Redesigning a minibinder against a DinB family protein

A tryptophan on a loop stands out in this binding site, which is otherwise built largely from helices carrying a mix of charged, polar and hydrophobic side chains. The target is a DinB family protein from Ignavibacteria, and the binder is a 63-residue minibinder. Nothing here is measured in the laboratory: all structures and binding effects are computational predictions.

Target sequence: MTRSENLVNFRRGFEKLRVALHNFTKQSFDFKPAPDKWSIREIILHLADSEAVGYTRCRKIIAEPATNINSYDQDIWAEELKYKDQDIDYALELFAQLRLSTFKLLEKIPEEKWSNYMIHPERGKITLDEWLAIYSNHVDVHINQMNRNFIEWQNTKSKTN

Starting binder sequence: MSPIERILSILFNFGDSLSDNDSDDDDDDDDIGVFFNTGGMTAEQLKAAIEEMMEKIIRLLTR

The two are predicted to dock like this:
């Protein structure tokens, strides 16, 4: 995909997420398909926190290029931050503002900045173009995950009747 | 194109090709999907497996 296509997908990510959430009943939000798999609530909280991490990384690529970043453990964050107990509405509001702020920044970035990079401890150099490709697809992947979770939840309802 | 962009492009394009057969093709791409899945997976099962792979990849890329 081109940078322009990725920018469009990035900007529309929150709208797609909000629309997708209308398909899920309240009773499905806390269903875990397996003990080691996230519920829909946990996926939404992950999306918000991952957006905040991405927000900082994007800005670091632009302003402080060629510097190291730290990875983080997404499963440890979900457990230790008690995602299962958190408010989805606050997470969605946070995601929306972080995404919009980052999009507004990216609209103004001159061409020469797009080859700037950060250094990931496991993946090495990640350019701004690669950052955009990753985060422009992030919501879509997790919407698919949430849809599969909802189908599994529905299957448990038909078995109990 | 970087390795990251190549991986994402290949996986998204392959998944879309399996699910979006009625727009660009004359006929019978569904038959190819069915043929590959007679021994192991339906087209729906294959799409789910690709989506689970994408889930793992995006988590590695965002960690």
């Amino acid at each position: 995909m081109t940078r322009s296509e990725n920018l469009v997908n990035f900007r529309r990510g929150f709208e797609k997420l909000r629309v997708a959430l209308h398909n899920f009943t309240k009773q499905s939000f806390d269903f875990k398909p397996a003990p080691d798999k996230w519920s829909i609530r946990e996926i939404i909280l992950h999306l918000a926190d991952s957006e905040a991490v991405g927000y900082t990384r994007c800005r670091k690529i632009i302003a402080e290029p060629a510097t190291n970043i730290n990875s983080y453990d997404q499963d440890i964050w979900a457990e230790e931050l008690k995602y299962k107990d958190q408010d989805i509405d606050y997470a969605l509001e946070l995601f929306a503002q972080l995404r919009l702020s980052t999009f507004k920044l990216l609209e103004k970035i001159p061409e020469e900045k797009w080859s700037n990079y950060m250094i990931h401890p496991e993946r090495g150099k990640i350019t701004l173009d690669e950052w955009l490709a990753i985060y422009s697809n992030h919501v879509d992947v997790h919407i698919n995950q949430m849809n599969r979770n909802f189908i599994e939840w529905q299957n448990t309802k038909s078995k109990t009747n | 194109m970087s390795p990251i962009e190549r991986i994402l492009s290949i996986l998204f394009n392959f998944g879309d090709s399996l699910s979006d057969n009625d727009s660009d093709d004359d006929d019978d791409d569904d038959d190819i999907g069915v043929f590959f899945n007679t021994g192991g997976m339906t087209a729906e099962q294959l799409k789910a497996a690709i989506e689970e792979m994408m889930e793992k990849i995006i988590r590695l890329l965002t960690r």

The starting binder meets the target mainly through helix 1, helix 3 and its C-terminal residue. Each design adds mutations to the parent, meaning the best binder so far, and is compared with it.

1. The predicted verdict on F to M at position 12, G to I at position 15 and V to K at position 34 is improved binding. In helix 1, F12 packs against target N137 and V141, whereas the flexible M12 brushes these along with D140 and N144. I15 adds a light touch on target N144, and position 34, in helix 2, stays off the interface. No mutation can be credited alone, and all three pass into the new parent.

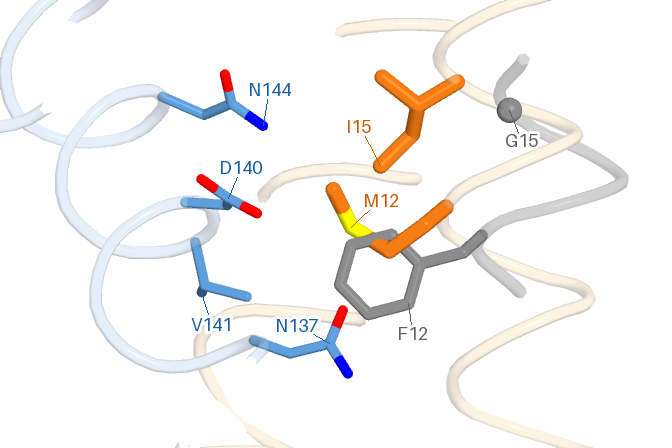
F to M at position 12 and G to I at position 15 near target N137, D140, V141 and N144, with old side chains gray, new ones orange and target residues blue. Each close-up shows one of several predicted models, with close polar atoms joined by dashes; only those that persist from model to model count as bonds in the text.

2. When T to Y at position 62 is applied, modelled contact with the target should weaken sharply. Near the end of helix 3, T62 hydrogen bonds to target Q74, packs against Y135 and H138, and bonds to R57 through its backbone. With tyrosine, the binder cannot be placed reliably, so the likely explanation, a ring too large for the space, remains an inference. The parent stays.

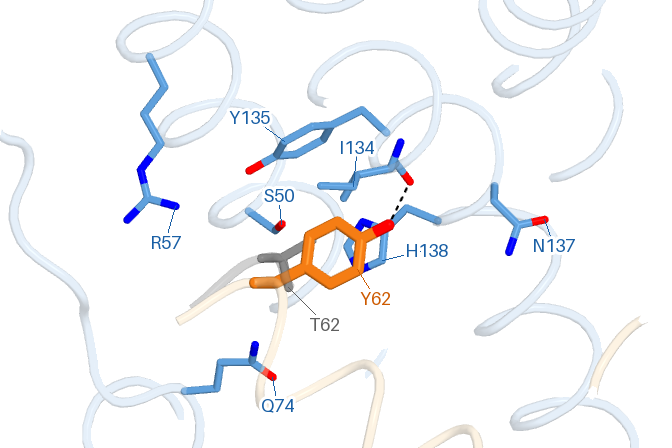
T to Y at position 62, with target R57, Q74, Y135 and H138.

3. Swapping in E to K at position 5, E to Q at position 51 and R to N at position 63 is predicted to leave a much weaker binder. K5 trades an acid's proximity to target D129 for packing on E130, while binder S2 and I4 lose touch with E130. Q51 reduces a salt bridge with target R148 to a hydrogen bond. N63 gives up target H120 and the E122 salt bridge, bonding to the Y72 backbone instead. The blame cannot be divided, and the set is dropped.

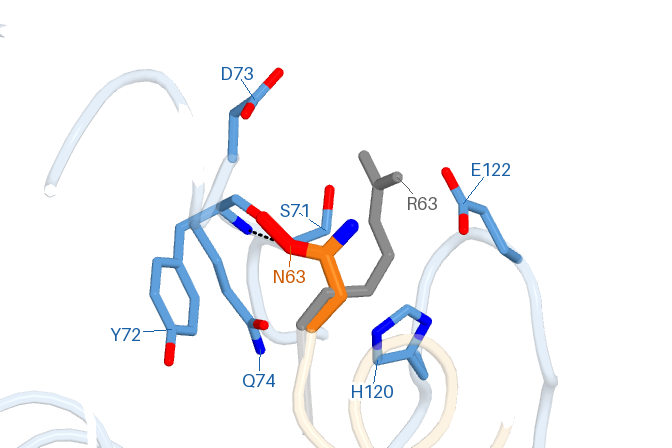
R to N at position 63, with target Y72, Q74, H120 and E122.

4. The computed verdict on L to I at position 61 is reduced binding. This helix 3 residue still packs on target I134 and now reaches R123, but binder I4, L8 and I58 lose their packing on target E130, A133 and I134, respectively. Isoleucine branches closer to the backbone than leucine, which may unsettle the fit of its neighbors. L61 stays.

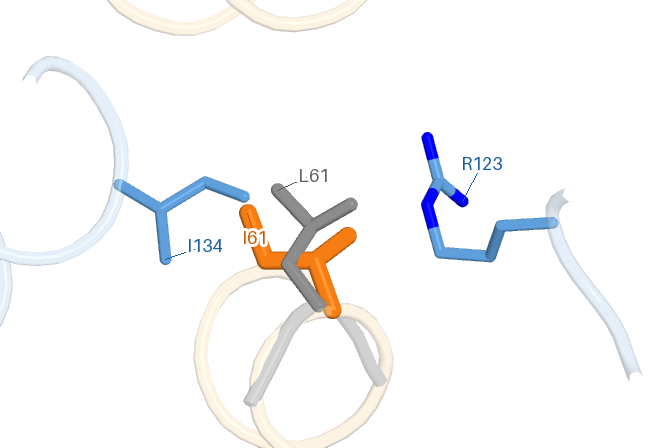
L to I at position 61, with target R123 and I134.

5. With T to L at position 62, predicted contact with the target should persist about unchanged. Leucine forfeits the hydrogen bond to target Q74 but keeps the backbone bond to R57 and extends the packing from Y135 and H138 to I134. Hydrophobic contact may repay the lost bond, suggesting that tyrosine's problem is bulk or shape. The parent keeps T62.

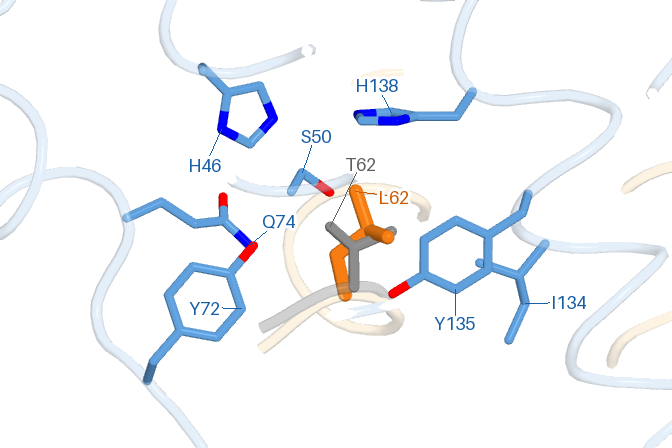
T to L at position 62, with target Q74, I134, Y135 and H138.

6. Swapping in M to E at position 12 is expected to leave a weaker binder. The light contacts of methionine with target N137, D140, V141 and N144 give way to no lasting contact. A carboxylate is probably a poor match for a surface offering a valine and another acid. M12 is retained.

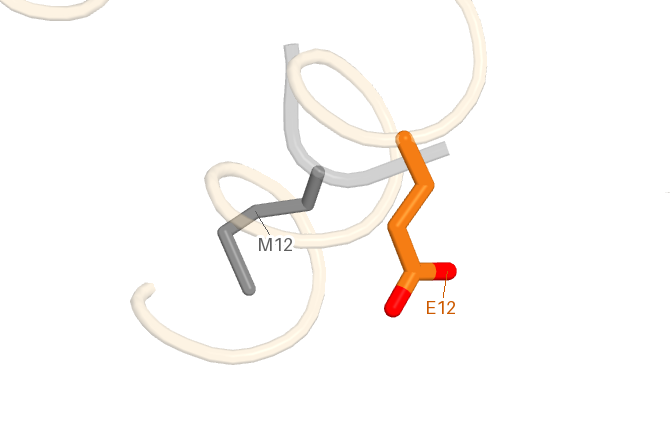
M to E at position 12, with the old binder laid onto the new pose and no target residue near enough to draw.

7. The predicted verdict on R to Q at position 63 is essentially unchanged binding. The terminal residue loses its salt bridge with target E122, but keeps its backbone hydrogen bonds to R57 and H120 and now rests against Q74. Binder L60 also regains a backbone bond to target R123. The salt bridge therefore looks replaceable, though the parent keeps R63.

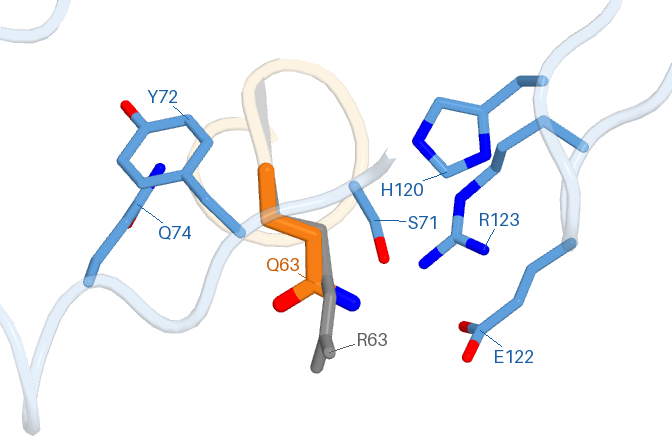
R to Q at position 63, with target Q74, H120, E122 and R123.

8. When L to E at position 60 is applied, modelled binding should hold about steady. L60, in helix 3, only grazes target R123, and glutamate brings a negative charge near target E122. That repulsion has little apparent cost, perhaps because a side chain at the rim stays surrounded by water. The mutation is not kept.

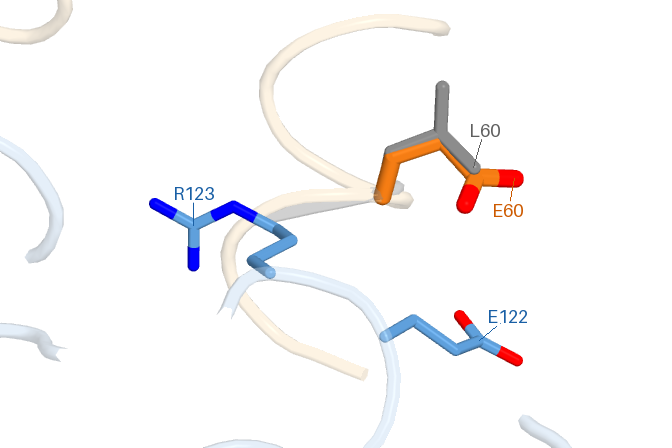
L to E at position 60, with target E122 and R123.

9. Swapping in I to E at position 4 is predicted to weaken the binder. Early in helix 1, I4 packs on target E130 and I134, while glutamate holds on to neither. Binder E5 also ends up near the like-charged target E130. Replacing a hydrophobic contact with another acid probably suits this acidic patch poorly, and I4 stays.

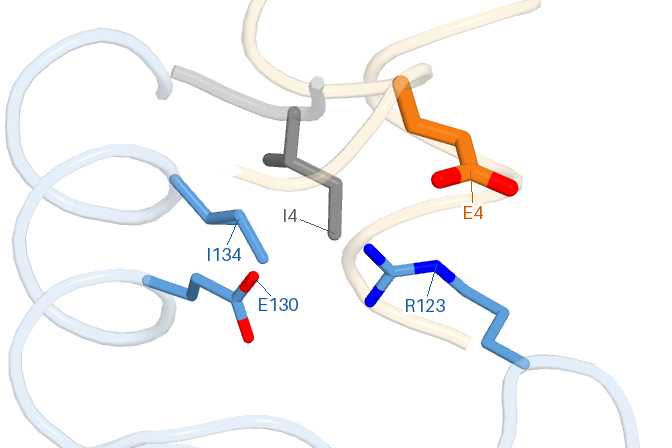
I to E at position 4, with target R123, E130 and I134.

10. The computed verdict on A to R at position 48 is little change in binding. From helix 3, alanine hardly reaches target R148, whereas arginine lies against it and forms a salt bridge with target E152. An exposed ion pair often earns little because both partners are already well hydrated, which may be the case here. The parent keeps A48.

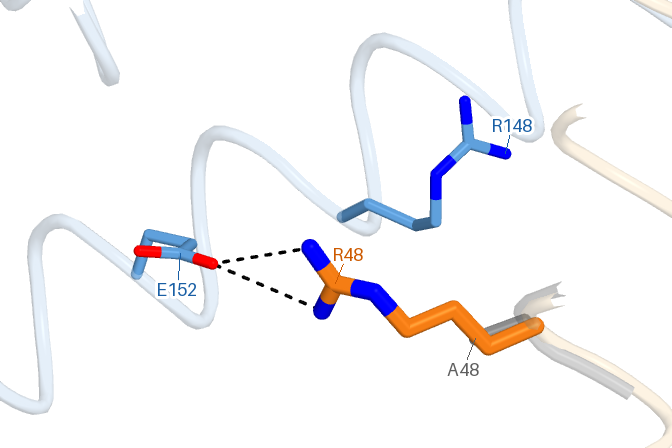
A to R at position 48, with target R148 and E152.

11. When R to L at position 63 is applied, predicted contact with the target should weaken. Backbone bonds to target R57 and H120 survive, but the contacts with E122 go, and binder T62 loses its backbone bond to target R57. Since glutamine is tolerated, lost charge alone is an unlikely cause. More plausibly, leucine offers these polar surroundings nothing in exchange. R63 remains.

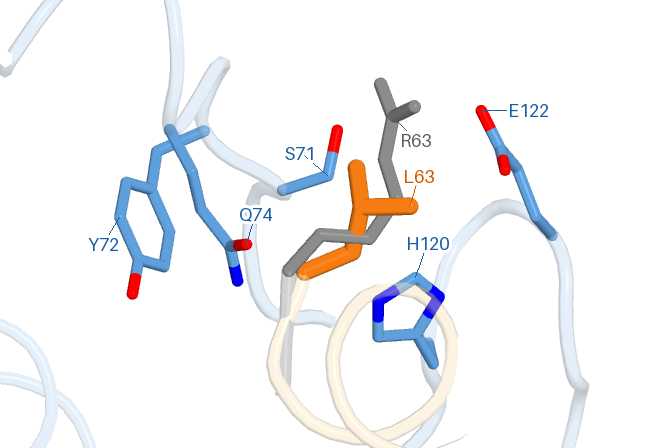
R to L at position 63, with target Q74, H120 and E122.

12. Swapping in E to I at position 5 is predicted to make a stronger binder. E5 sits near the like-charged target D129, whereas I5 packs against target E130 and I134. The N-terminus rearranges too: binder M1 settles on target E130 and A133, S2 bonds to E130 through its backbone instead of its side chain, and I4 leaves E130. Relief of repulsion and new hydrophobic packing probably both help. This design becomes the parent.

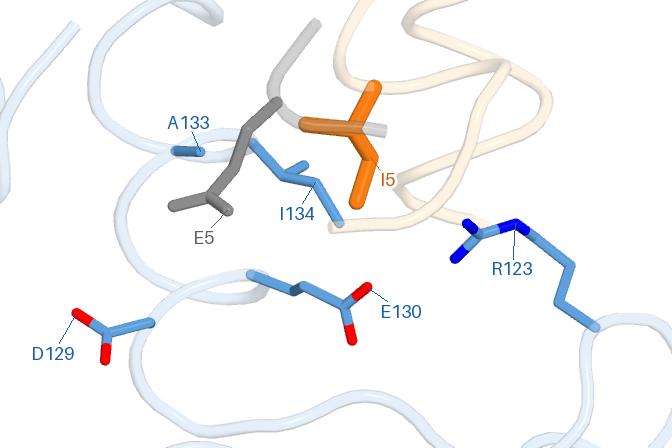
E to I at position 5, with target D129, E130, A133 and I134.

13. The predicted verdict on F to L at position 14, A to I at position 48 and R to K at position 63 is roughly unchanged binding. Position 14 stays clear of the target, I48 packs on target R148, and K63 preserves both the E122 salt bridge and the backbone bonds to target R57 and H120. Lysine seems a fair substitute for arginine, although opposing effects could cancel. None of these is carried forward.

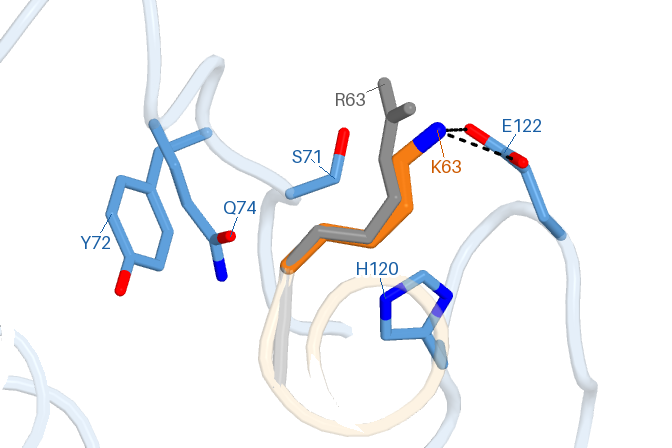
R to K at position 63, with target Q74, H120 and E122.

14. When I to D at position 5, M to Y at position 12 and E to Y at position 55 are applied, modelled binding should weaken greatly. D5 abandons target E130 and I134 for a hydrogen bond to target N6, returning an acid to an acidic region. Y12 bonds to the backbone of target N137 but leaves V141. Y55 packs on target H142 and Q145, sacrificing the Q145 hydrogen bond and the R148 salt bridge. Any of these could contribute, and the parent stands.

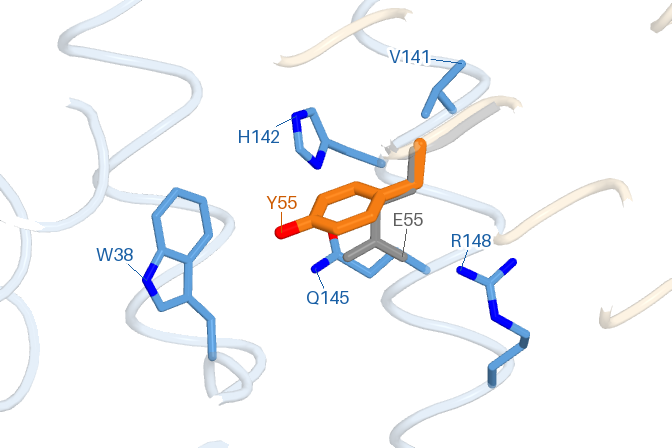
E to Y at position 55, with target H142, Q145 and R148.

15. Swapping in L to A at position 61 is expected to leave a weaker binder. Alanine still touches target I134, but packing on R123 gives way to a backbone hydrogen bond, and binder M1 lifts off target E130 and A133. Taken with the isoleucine result, this suggests that both the size and the shape of leucine matter. L61 is kept.

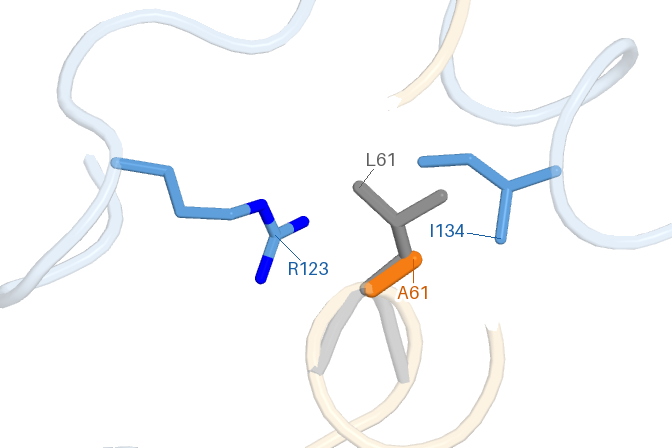
L to A at position 61, with target R123 and I134.

16. The computed verdict on M to A at position 54 is improved binding. M54, in helix 3, packs on target V141, while alanine only skims it, and no new contact appears. The contacts do not explain the gain, though alanine's preference for helices or relief of crowding might. This design becomes the parent.

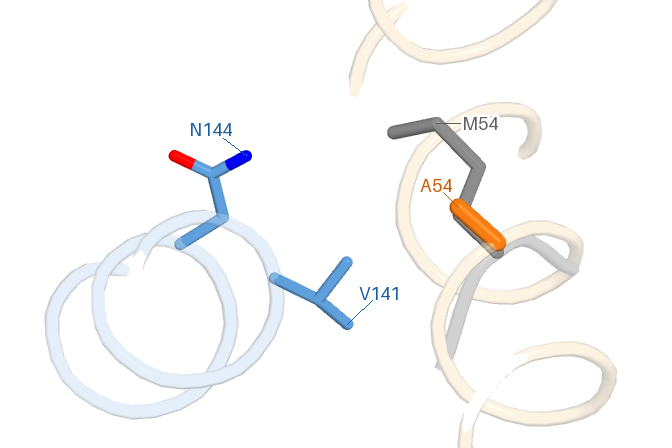
M to A at position 54, with target V141 and N144.

17. With L to I at position 60, predicted binding should stay about level. Either side chain only brushes target R123. Binder T62 loses its backbone bond to target R57 and binder R63 its packing on target E122, without evident cost. The exchange that hurts at position 61 is tolerated one residue away, probably because this side chain is peripheral. L60 stays.

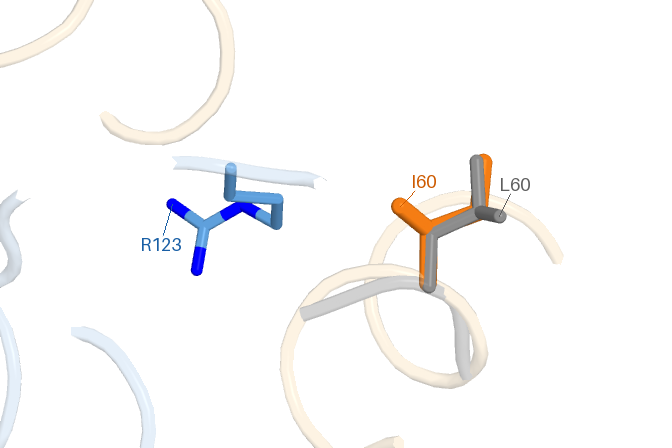
L to I at position 60, with target R123.

18. Swapping in E to G at position 51, E to D at position 55 and L to A at position 60 is predicted to leave an about equally good binder. G51 gives up packing on target N144 and the salt bridge with R148. D55 loses the hydrogen bond to target Q145 but still pairs with R148, and A60 remains marginal. One acid facing that arginine may be enough. The parent is unchanged.

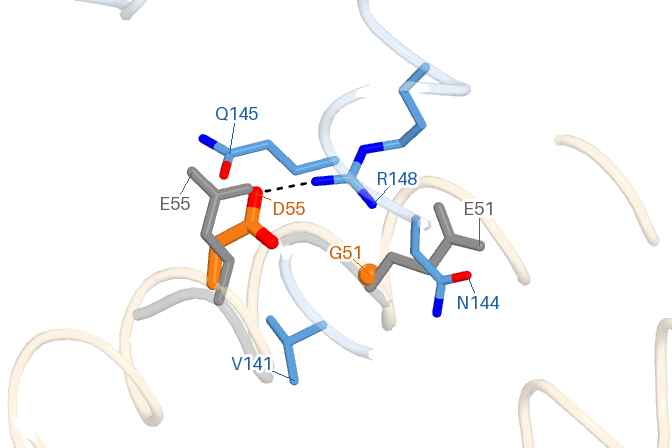
E to D at position 55 and E to G at position 51, with target V141, N144, Q145 and R148.

The best binder overall is design 16, which has a confidently modelled interface and is predicted to bind far better than the start. It carries E to I at position 5, F to M at position 12, G to I at position 15, V to K at position 34 and M to A at position 54.

Final binder sequence: MSPIIRILSILMNFIDSLSDNDSDDDDDDDDIGKFFNTGGMTAEQLKAAIEEMAEKIIRLLTR

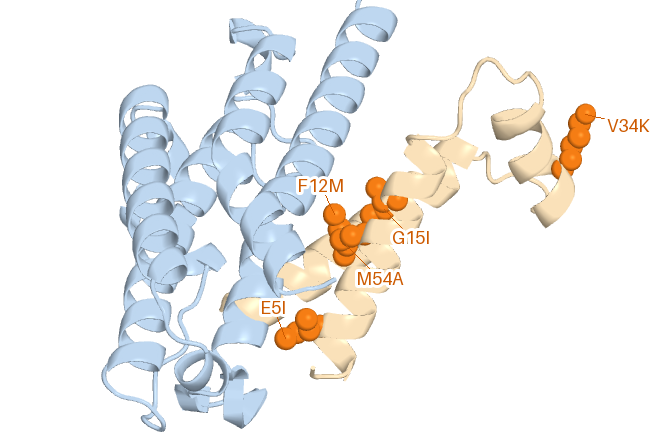
The final complex, with the target pale blue, the binder pale orange and side chains that differ from the start as orange spheres.

Against this target, the predictions favor hydrophobic cover around target I134 and V141, supplied by binder I5, M12, I58 and L61. Leucine is preferred at position 61 over isoleucine or alanine, while a small alanine beats methionine at position 54. Acids are disfavored at positions 4, 5 and 12, which lie near the target's own D129, E130 and D140.

Polar contacts frame this patch. Binder E51 and E55 pair with target R148, although one acid may suffice. Binder R59, never varied, rests on the target's loop tryptophan, W38, and engages Q74 and D75. At position 62 the predictions accept threonine or leucine and strongly disfavor tyrosine. At position 63, whose backbone bonds to target R57 and H120, they favor a long polar or basic side chain over leucine. Positions 48 and 60 tolerate varied side chains, with no predicted gain from those tried.